Interviewer: The target is a thioredoxin domain-containing protein from Mycobacteriaceae.

Target sequence: MSETRSFTPHRWAGVTAVMLAAGALTACGQSATTSNPTSPPHANATTQATAATLTTVDGKTVELPAAAPTAILFFSYGCGECVGGGKSLAAARAAVEKAGGSAKFLAVDIVPTEKPADVRHFLDQIGGTSLPAVVDTNGALTSRYQVTAPTTALVIDPSGQISYRGHAPSQDQILAALGSSAAR

Starting minibinder: DPFFRLSSREWREFSPEDFPAFIEMQIEFLRLPASREEQREGMRYFLENRGDLSEAFRRVMRRLKNR

The predicted pose of the binder on its target:
């Protein structure tokens, strides 16, 4: 006979944003005579993912998006479920390489305080010691791709769109997702 | 030697709304070099109180202040 009283939201969010006068006066959805000269081309919600250069734990660079579809596993060190997903990713990479495919593979450690040594240990556990891997030290990757749990896998196509999102996928699920994104 | 670890069970206790706050706490740990014990205590409190980051963060900061 107990009630959890954890319904209270944390009080960290009390942000008062005061905006200066926005240009909303002119751009406010009326296309009278002024819409012609004023409307800069807004990127129109294609919301193209900004390309980013990532530095792997072994000091190499990786582009995301890449010119080919990229399969990503988000993990944390000590997450036992992540090891199974990591083995699936490593096996999918091996299969793509054997077939001469161009898909890319990346492991992302979601915990900012984890170290390159923790990542290398994880790569050893999954049999993927050459798999490119990064630590998301500023939370930018998890924020950008809306990842909120480890063992989340994505496929990011060359346009930067998420073409697959799943939890703990098998090797075959990863390969199927890459085939769809590869469009070949 | 892992710096800080969550088990799979502990991760399953996160709501999607708690994850950004967890990331913010982790980034603060990088700015203020808290010990592993201090980080574990704050995280344990966070998990036990269903993501009450205000109190978990205050516990970590109180420990750092008392060093």
């Amino acid at each position: 006979m107990s009630e959890t009283r954890s319904f209270t939201p944390h009080r960290w969010a009390g942000v008062t944003a005061v905006m200066l006068a926005a240009g909303a006066l002119t751009a406010c959805g009326q296309s009278a005579t002024t819409s012609n000269p004023t409307s800069p081309p807004h990127a129109n919600a294609t919301t193209q993912a900004t390309a980013a250069t990532l530095t792997t734990v072994d000091g190499k660079t990786v582009e995301l998006p890449a010119a080919a579809p990229t399969a990503i596993l988000f993990f944390s060190y000590g997450c036992g479920e992540c090891v199974g997903g990591g083995k699936s990713l490593a096996a999918a990479r091996a299969a793509v390489e054997k077939a001469g495919g161009s898909a890319k593979f990346l492991a992302v450690d979601i915990v900012p305080t984890e170290k390159p040594a923790d990542v290398r240990h994880f790569l050893d556990q999954i049999g993927g010691t050459s798999l490119p891997a990064v630590v998301d030290t500023n939370g930018a990757l998890t924020s950008r791709y809306q990842v909120t749990a480890p063992t989340t896998a994505l496929v990011i196509d060359p346009s930067g769109q998420i073409s697959y999102r799943g939890h703990a996928p098998s090797q075959d699920q990863i390969l199927a997702a890459l085939g769809s994104s590869a469009a070949r | 030697d892992p710096f800080f670890r969550l088990s799979s069970r502990e991760w399953r206790e996160f709501s999607p709304e708690d994850f950004p706050a967890f990331i913010e706490m982790q980034i603060e740990f990088l700015r203020l070099p808290a010990s592993r014990e201090e980080q574990r205590e704050g995280m344990r409190y966070f998990l036990e109180n269903r993501g009450d980051l205000s109190e978990a963060f205050r516990r970590v900061m109180r420990r750092l202040k008392n060093r």

All structures and binding effects here are computed predictions, not measurements.

The first candidate is Leu6Phe/Ser8Ala/Gln26Leu. Binder Leu6 grazes target Tyr77 to Cys79, and Ser8 hydrogen-bonds to the backbone of target Gly80 and Glu81. Binder Gln26 rests against target Val111 to Thr113, hydrogen-bonding to the threonine. Are these mutations expected to enhance or reduce affinity?

Designer: They are expected to reduce it greatly, and no reliable pose emerges. Losing the serine's hydrogen bonding may contribute, but the three effects cannot be separated.

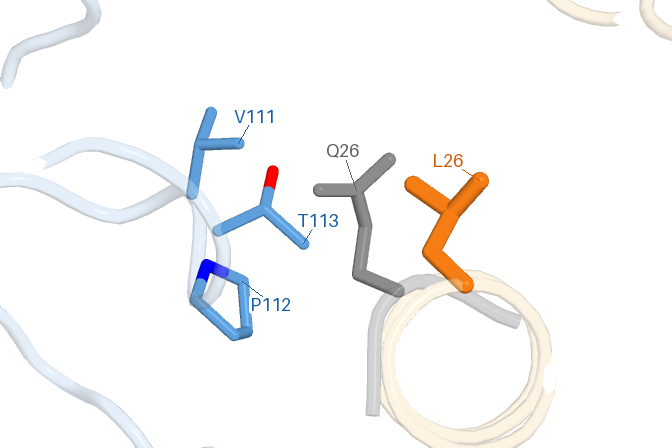
Gln26Leu, with the old side chain gray, the new one orange, and target Val111, Pro112 and Thr113 blue. Dashes in these pictures mark polar contacts in a single prediction; some don't hold up in repeat predictions, and the text doesn't count them.

Interviewer: Binder Pro20, in helix 2, has no stable contact with the target. Is Pro20Arg deleterious to binding?

Designer: No, it is predicted to be advantageous, and this becomes the running best. Arginine hydrogen-bonds to the backbone and side chain of target Thr142 and lies against Ser143, while binder Phe19 gains target Ala149. Its long, polar side chain probably reaches partners that proline cannot.

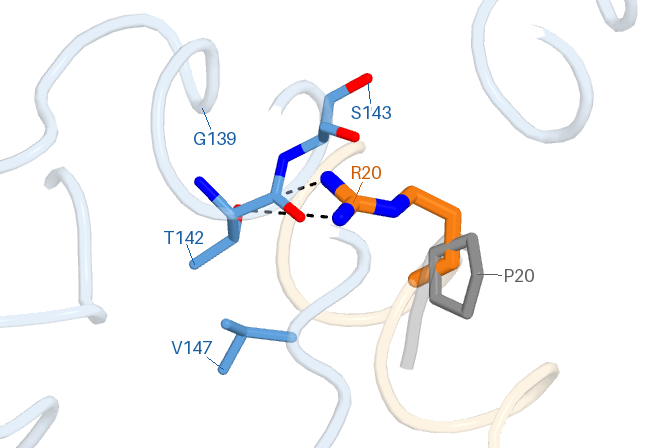
Pro20Arg with target Gly139, Thr142, Ser143 and Val147.

Interviewer: Does the binder bind better with Arg20Val, replacing that arginine at target Thr142 and Ser143?

Designer: No, it is predicted to bind far worse, with no dependable pose. Valine cannot make arginine's hydrogen bonds, but neither could proline, so its branched shape may also suit this spot poorly.

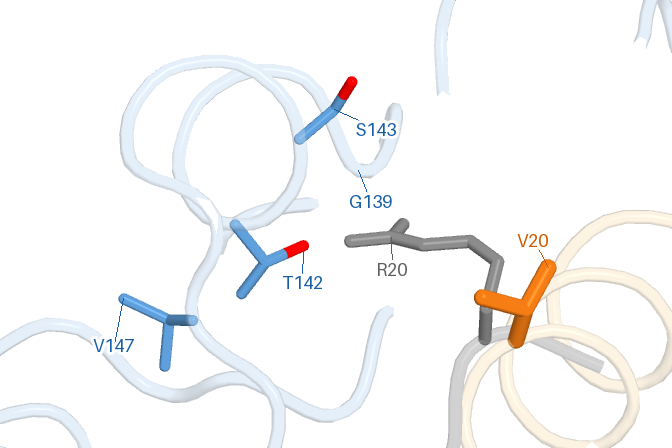
Arg20Val with target Gly139, Thr142, Ser143 and Val147.

Interviewer: Binder Arg5 touches target Tyr77, Ser8 holds target Gly80 and Glu81, and Ile27 meets target Pro112 and Asn138. Should Arg5His/Ser8Pro/Ile27Met enhance or reduce affinity?

Designer: A large reduction is expected, and the binder cannot be placed with confidence. Proline lacks serine's hydroxyl and backbone NH, which could undo the hydrogen bonding from helix 1, though the other mutations may share the blame.

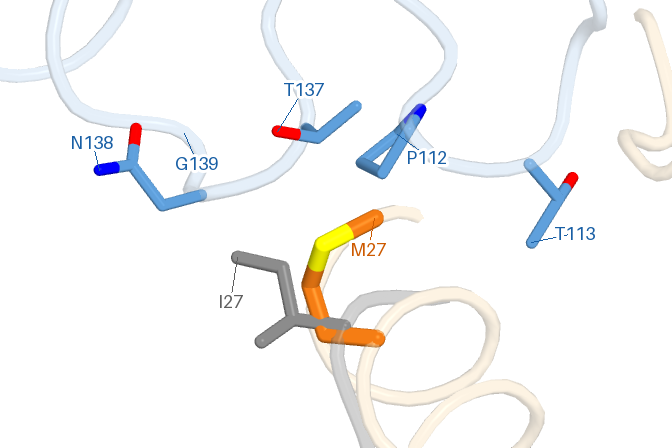
Ile27Met with target Pro112, Thr113, Thr137 and Asn138.

Interviewer: Is Ile27Leu alone, at that contact with target Pro112 and Asn138, deleterious?

Designer: No, it is predicted to be neutral, so isoleucine stays. The pose shifts, but leucine touches the same residues, suggesting that either aliphatic shape fits.

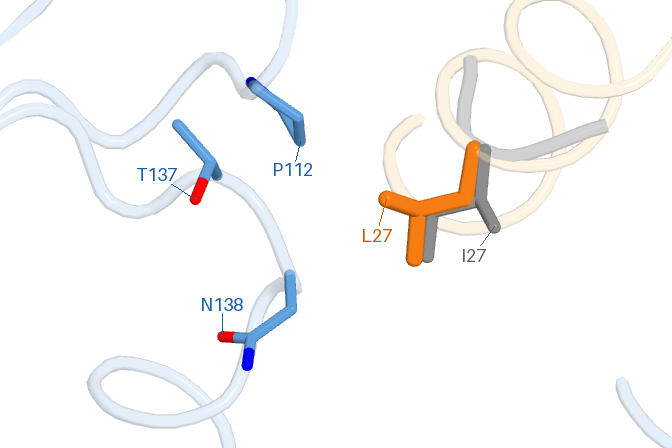
Ile27Leu with target Pro112, Thr137 and Asn138.

Interviewer: Binder Pro2 currently has no stable contact, while Arg20 hydrogen-bonds to target Thr142 and Gln26 to target Thr113. Is binding better with Pro2Lys/Arg20Leu/Gln26Met?

Designer: No, predicted binding is far worse, without a credible pose. Like valine, leucine puts a nonpolar group at position 20, a plausible cause that this combination does not isolate.

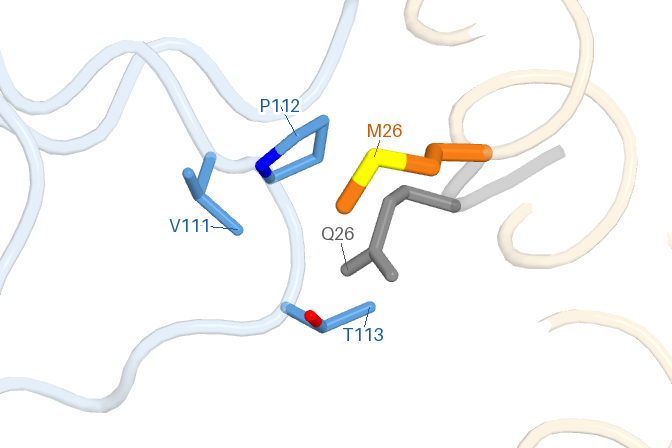
Gln26Met with target Val111, Pro112 and Thr113.

Interviewer: Binder Glu24, in helix 2, makes no lasting contact. Is Glu24Tyr expected to enhance or reduce affinity?

Designer: It is expected to do neither, and is not kept. The pose moves, but tyrosine also finds no regular partner, which may explain the indifference.

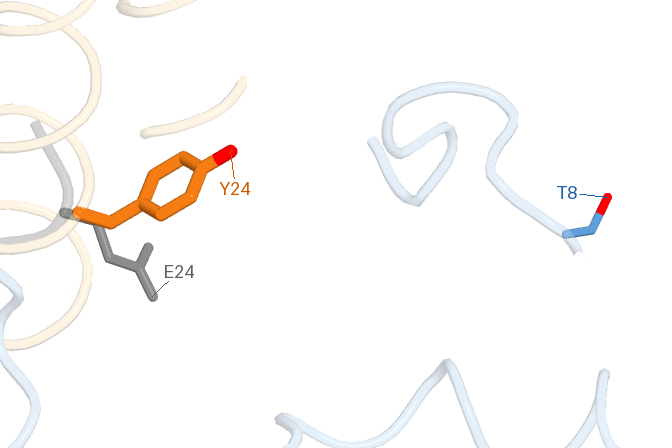
Glu24Tyr with target Thr8.

Interviewer: Is Glu24Arg, at the same unengaged position, deleterious?

Designer: No, it is predicted to be highly advantageous, and joins Pro20Arg in the running best. The arginine has no stable contact itself, but binder Arg5, Phe29 and Leu32 gain target Gly78, Trp12 and Val15, respectively. Reversing the charge may alter the electrostatics or how helix 2 settles; the contacts give no direct explanation.

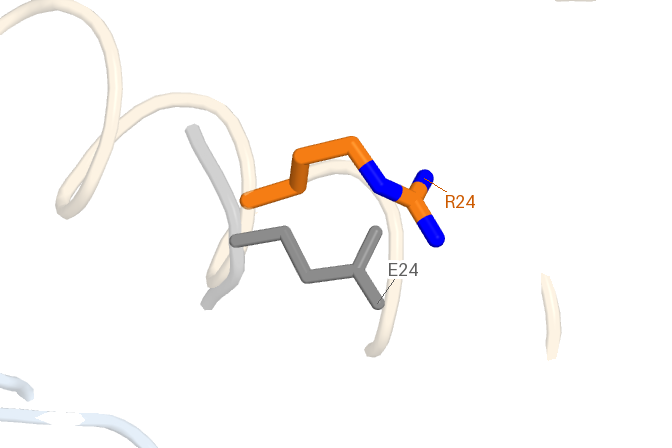
Glu24Arg, with no target residue near enough to draw.

Interviewer: Binder Arg31 brushes target Met19, Thr113, Thr137 and Asn138. In binder helix 3, Glu41 skims target Thr8 and Trp12, and Tyr45 lies against that tryptophan. Is binding better with Arg31Gln/Glu41Asp/Tyr45Met?

Designer: No, it is modelled as far worse. The pose shifts and none of the new residues holds a contact. Binder Phe29 and Leu32 lose target Trp12 and Val15, and binder Glu38 loses a salt bridge to target Arg11. Removing an aromatic partner of the tryptophan could be responsible, though it is only one of three changes.

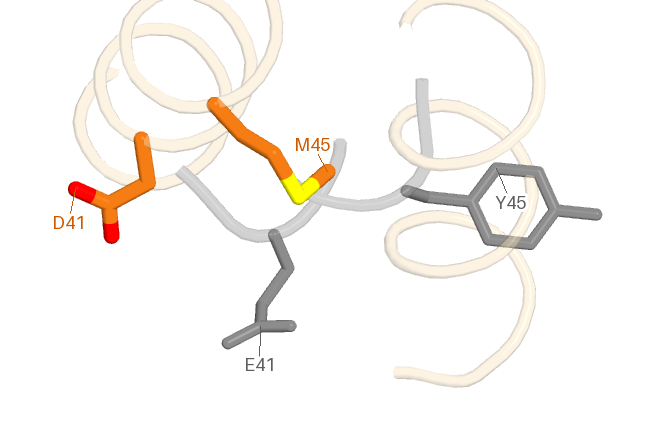
Tyr45Met and Glu41Asp, with no target residue near enough to draw.

Interviewer: Binder Ala21 has no stable contact, Gln26 touches target Pro112 and hydrogen-bonds to target Thr113, and binder Pro33 grazes target Arg11. Should Ala21Phe/Gln26Gly/Pro33Asp enhance or reduce affinity?

Designer: It is expected to enhance it, and all three mutations enter the running best. Phe21 settles against target Met19, while Gly26 only brushes target Pro112 and Thr113, and Asp33 grazes target Arg5. Binder Pro2 gains target Tyr77 and Asp118, and binder Phe4 gains target Val111. Binder Arg5 loses its salt bridge to target Asp118, and binder Leu32 leaves target Val15.

Aromatic rings pair well with methionine, so Phe21 may help, but no single mutation can take the credit. The glutamine's hydrogen bond appears dispensable in this setting.

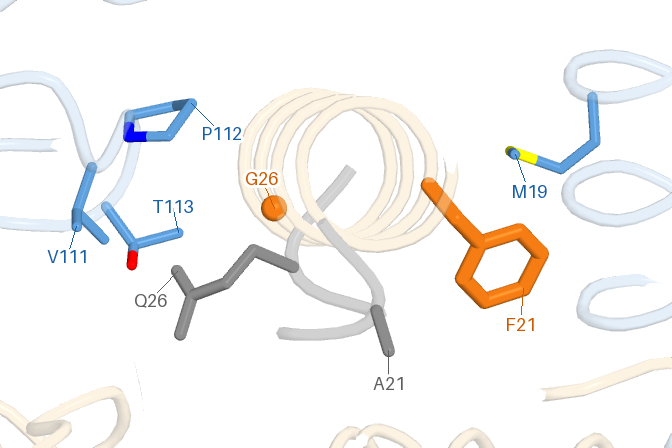
Gln26Gly and Ala21Phe with target Met19, Val111, Pro112 and Thr113.

Interviewer: Binder Phe19, in helix 2, nestles among target Ile110, Thr142, Val147, Thr148 and Ala149. Is Phe19Leu deleterious?

Designer: Yes, severely, by prediction. Leucine retains only target Thr148, although binder Ile23 picks up target Thr142. The smaller side chain probably cannot span this largely nonpolar patch.

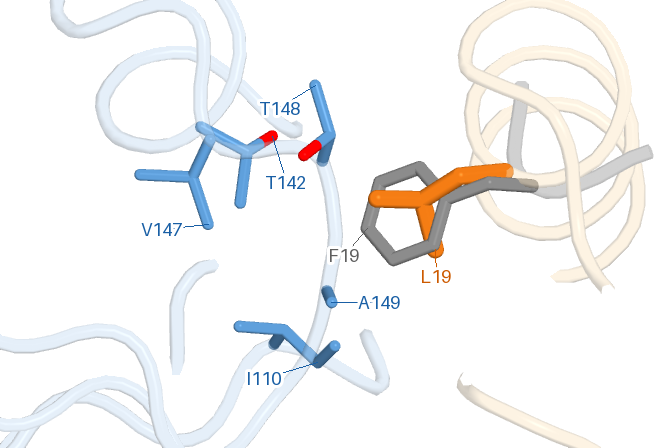
Phe19Leu with target Ile110, Thr142, Val147, Thr148 and Ala149.

Interviewer: Binder Glu38, in helix 3, now rests on target Phe7. Is binding better with Glu38Val?

Designer: No, it is predicted to be about the same, so glutamate stays. Valine meets target Trp12 instead, binder Phe21 gains target Val15, and binder Arg24 trades target Ala22 for Val18. These exchanges seem to balance.

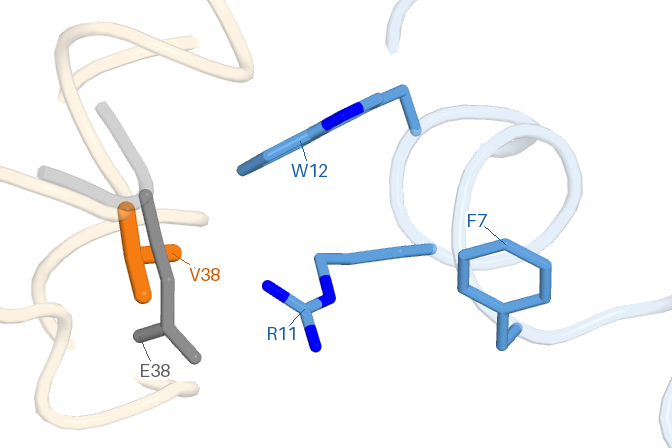
Glu38Val with target Phe7, Arg11 and Trp12.

Interviewer: Binder Trp11, in helix 1, hydrogen-bonds to target Ser76 and contacts target Ile110, Val111 and Pro150. Is Trp11Phe expected to enhance or reduce affinity?

Designer: It is expected to reduce it sharply. In a shifted pose, phenylalanine touches target Ile110, Ala149 and Pro150 but misses Ser76 and Val111. Binder Ser8 also loses its bond to the backbone of target Gly80, though it gains one to Glu81. The site probably needs tryptophan's ring NH, its breadth, or both.

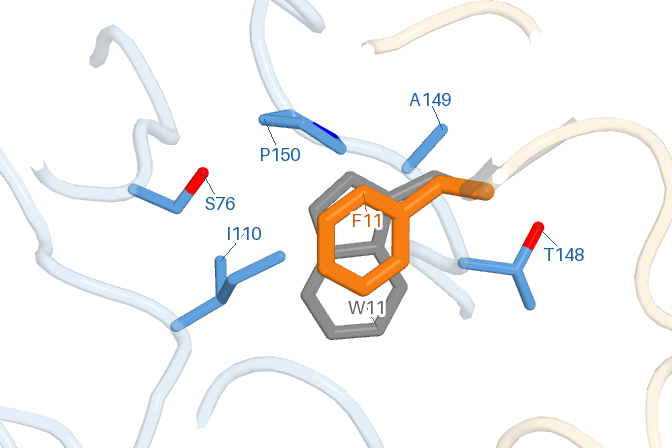
Trp11Phe with target Ser76, Ile110, Ala149 and Pro150.

Interviewer: Next door, binder Arg12 forms a salt bridge with target Glu81. Is Arg12Gln deleterious?

Designer: Yes, it is predicted to be strongly deleterious. Glutamine holds no contact, the pose moves, and binder Ser8 again lets go of target Gly80. The charge pair likely helps position helix 1, which a shorter, neutral side chain does less well.

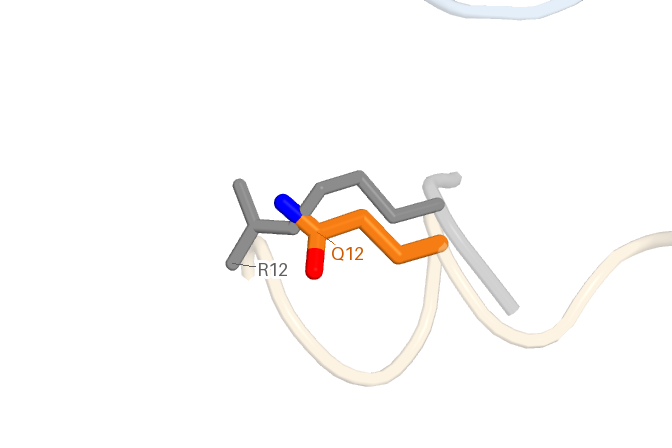
Arg12Gln, with no target residue near enough to draw.

Interviewer: Does the binder bind better with Ser8Lys, replacing the serine bonded to the backbone of target Gly80 and Glu81?

Designer: No, computed binding is far worse. Lysine merely grazes target Glu81, and the hydrogen bonding is gone. This suggests a need for a small polar residue close to the target backbone, consistent with the candidates containing alanine or proline here.

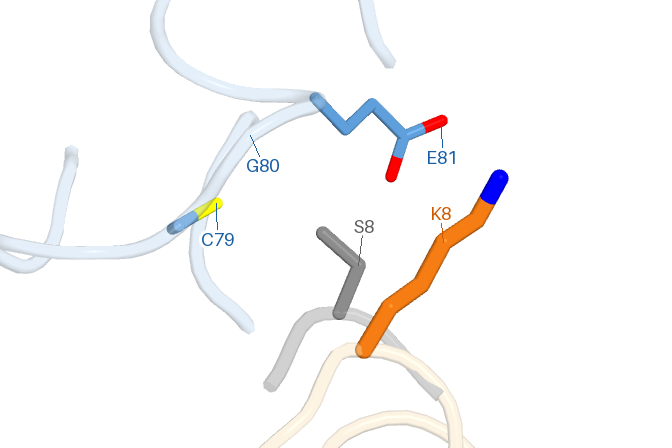
Ser8Lys with target Cys79, Gly80 and Glu81.

Interviewer: Binder Gly42, in helix 3, lightly touches target Trp12. Should Gly42Ala enhance or reduce affinity?

Designer: A large reduction is expected. Alanine has no stable contact and the pose shifts, separating binder Pro2, Phe4 and Phe21 from target Asp118, Val111 and Met19, respectively. An added methyl may crowd the tryptophan or the binder's own helices, although the contacts do not establish that.

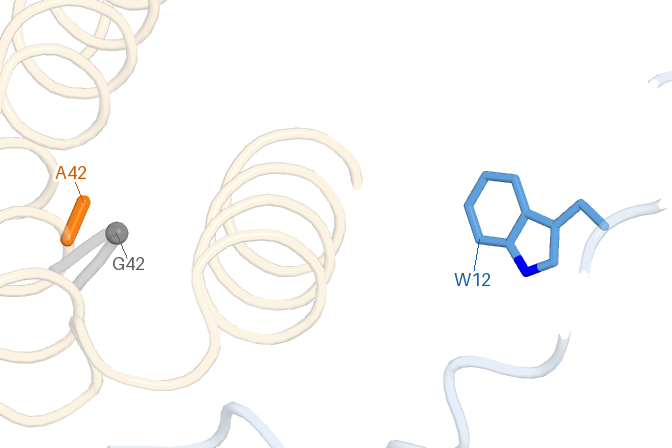
Gly42Ala with target Trp12.

Interviewer: Back at binder Glu38, against target Phe7, is Glu38Tyr deleterious?

Designer: No, it is predicted to be neutral and is not carried forward. Tyrosine switches to target Trp12, as valine does, so this position appears to tolerate quite different side chains.

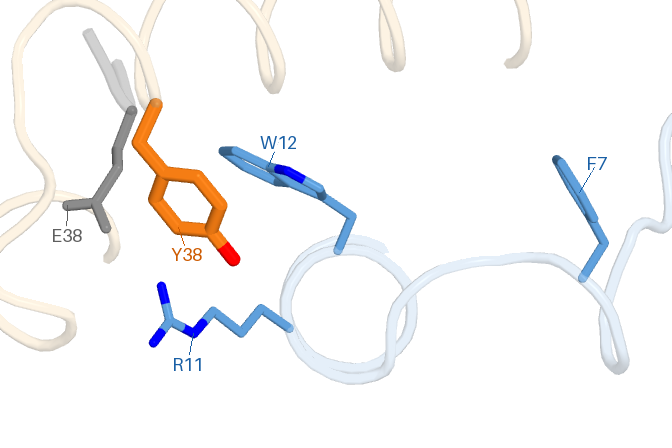
Glu38Tyr with target Phe7, Arg11 and Trp12.

Interviewer: Binder Leu6 skims target Ser76 to Cys79, Phe19 fills the patch around target Ile110 and Val147, and Ile27 meets target Pro112 and Asn138. Is binding better with Leu6Trp/Phe19Tyr/Ile27Tyr?

Designer: No, it is predicted to be far worse, with no trustworthy pose. All three side chains grow, and position 19 brings a hydroxyl to a mostly nonpolar patch. Crowding or a buried polar group could be responsible, but the cause is unresolved.

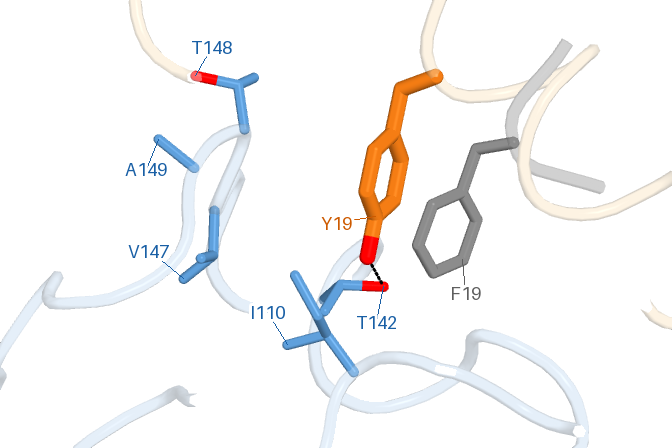
Phe19Tyr with target Ile110, Thr142, Val147, Thr148 and Ala149.

Interviewer: Which design is best overall?

Designer: The one carrying Pro20Arg/Ala21Phe/Glu24Arg/Gln26Gly/Pro33Asp. It has a confidently modelled interface and is predicted to bind far better than the starting design.

Final sequence: DPFFRLSSREWREFSPEDFRFFIRMGIEFLRLDASREEQREGMRYFLENRGDLSEAFRRVMRRLKNR

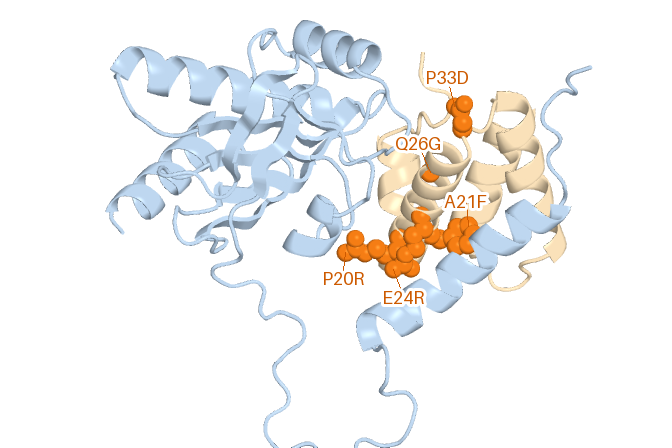
The whole final complex, with the target pale blue, the binder pale orange, and side chains that differ from the start as orange spheres.

Interviewer: What does this target want from a binder?

Designer: In binder helix 1, the predictions favor small, polar Ser8 against the backbone of target Gly80 and Glu81, a broad, hydrogen-bonding Trp11 at target Ser76, and positive Arg12 opposite target Glu81. In helix 2, they favor the ring of Phe19 on the patch around target Ile110 and Val147.

They also favor arginine at binder positions 20 and 24, for less certain reasons. Arg20's hydrogen bonds are not among the final stable contacts, while Arg24 ends up against target Met19 and Ala22. That target helix also draws aromatic residues: binder Phe21 meets its Met19, and binder Phe29, Tyr45 and Phe46 gather around its Trp12, with glycine preferred to alanine at binder position 42.

There is latitude at binder position 38, and position 27 accepts leucine. The predictions argue against shrinking the rings at 11 and 19, neutralizing 12, replacing the serine at 8, adding bulk at 42, or putting valine, and possibly leucine, at 20.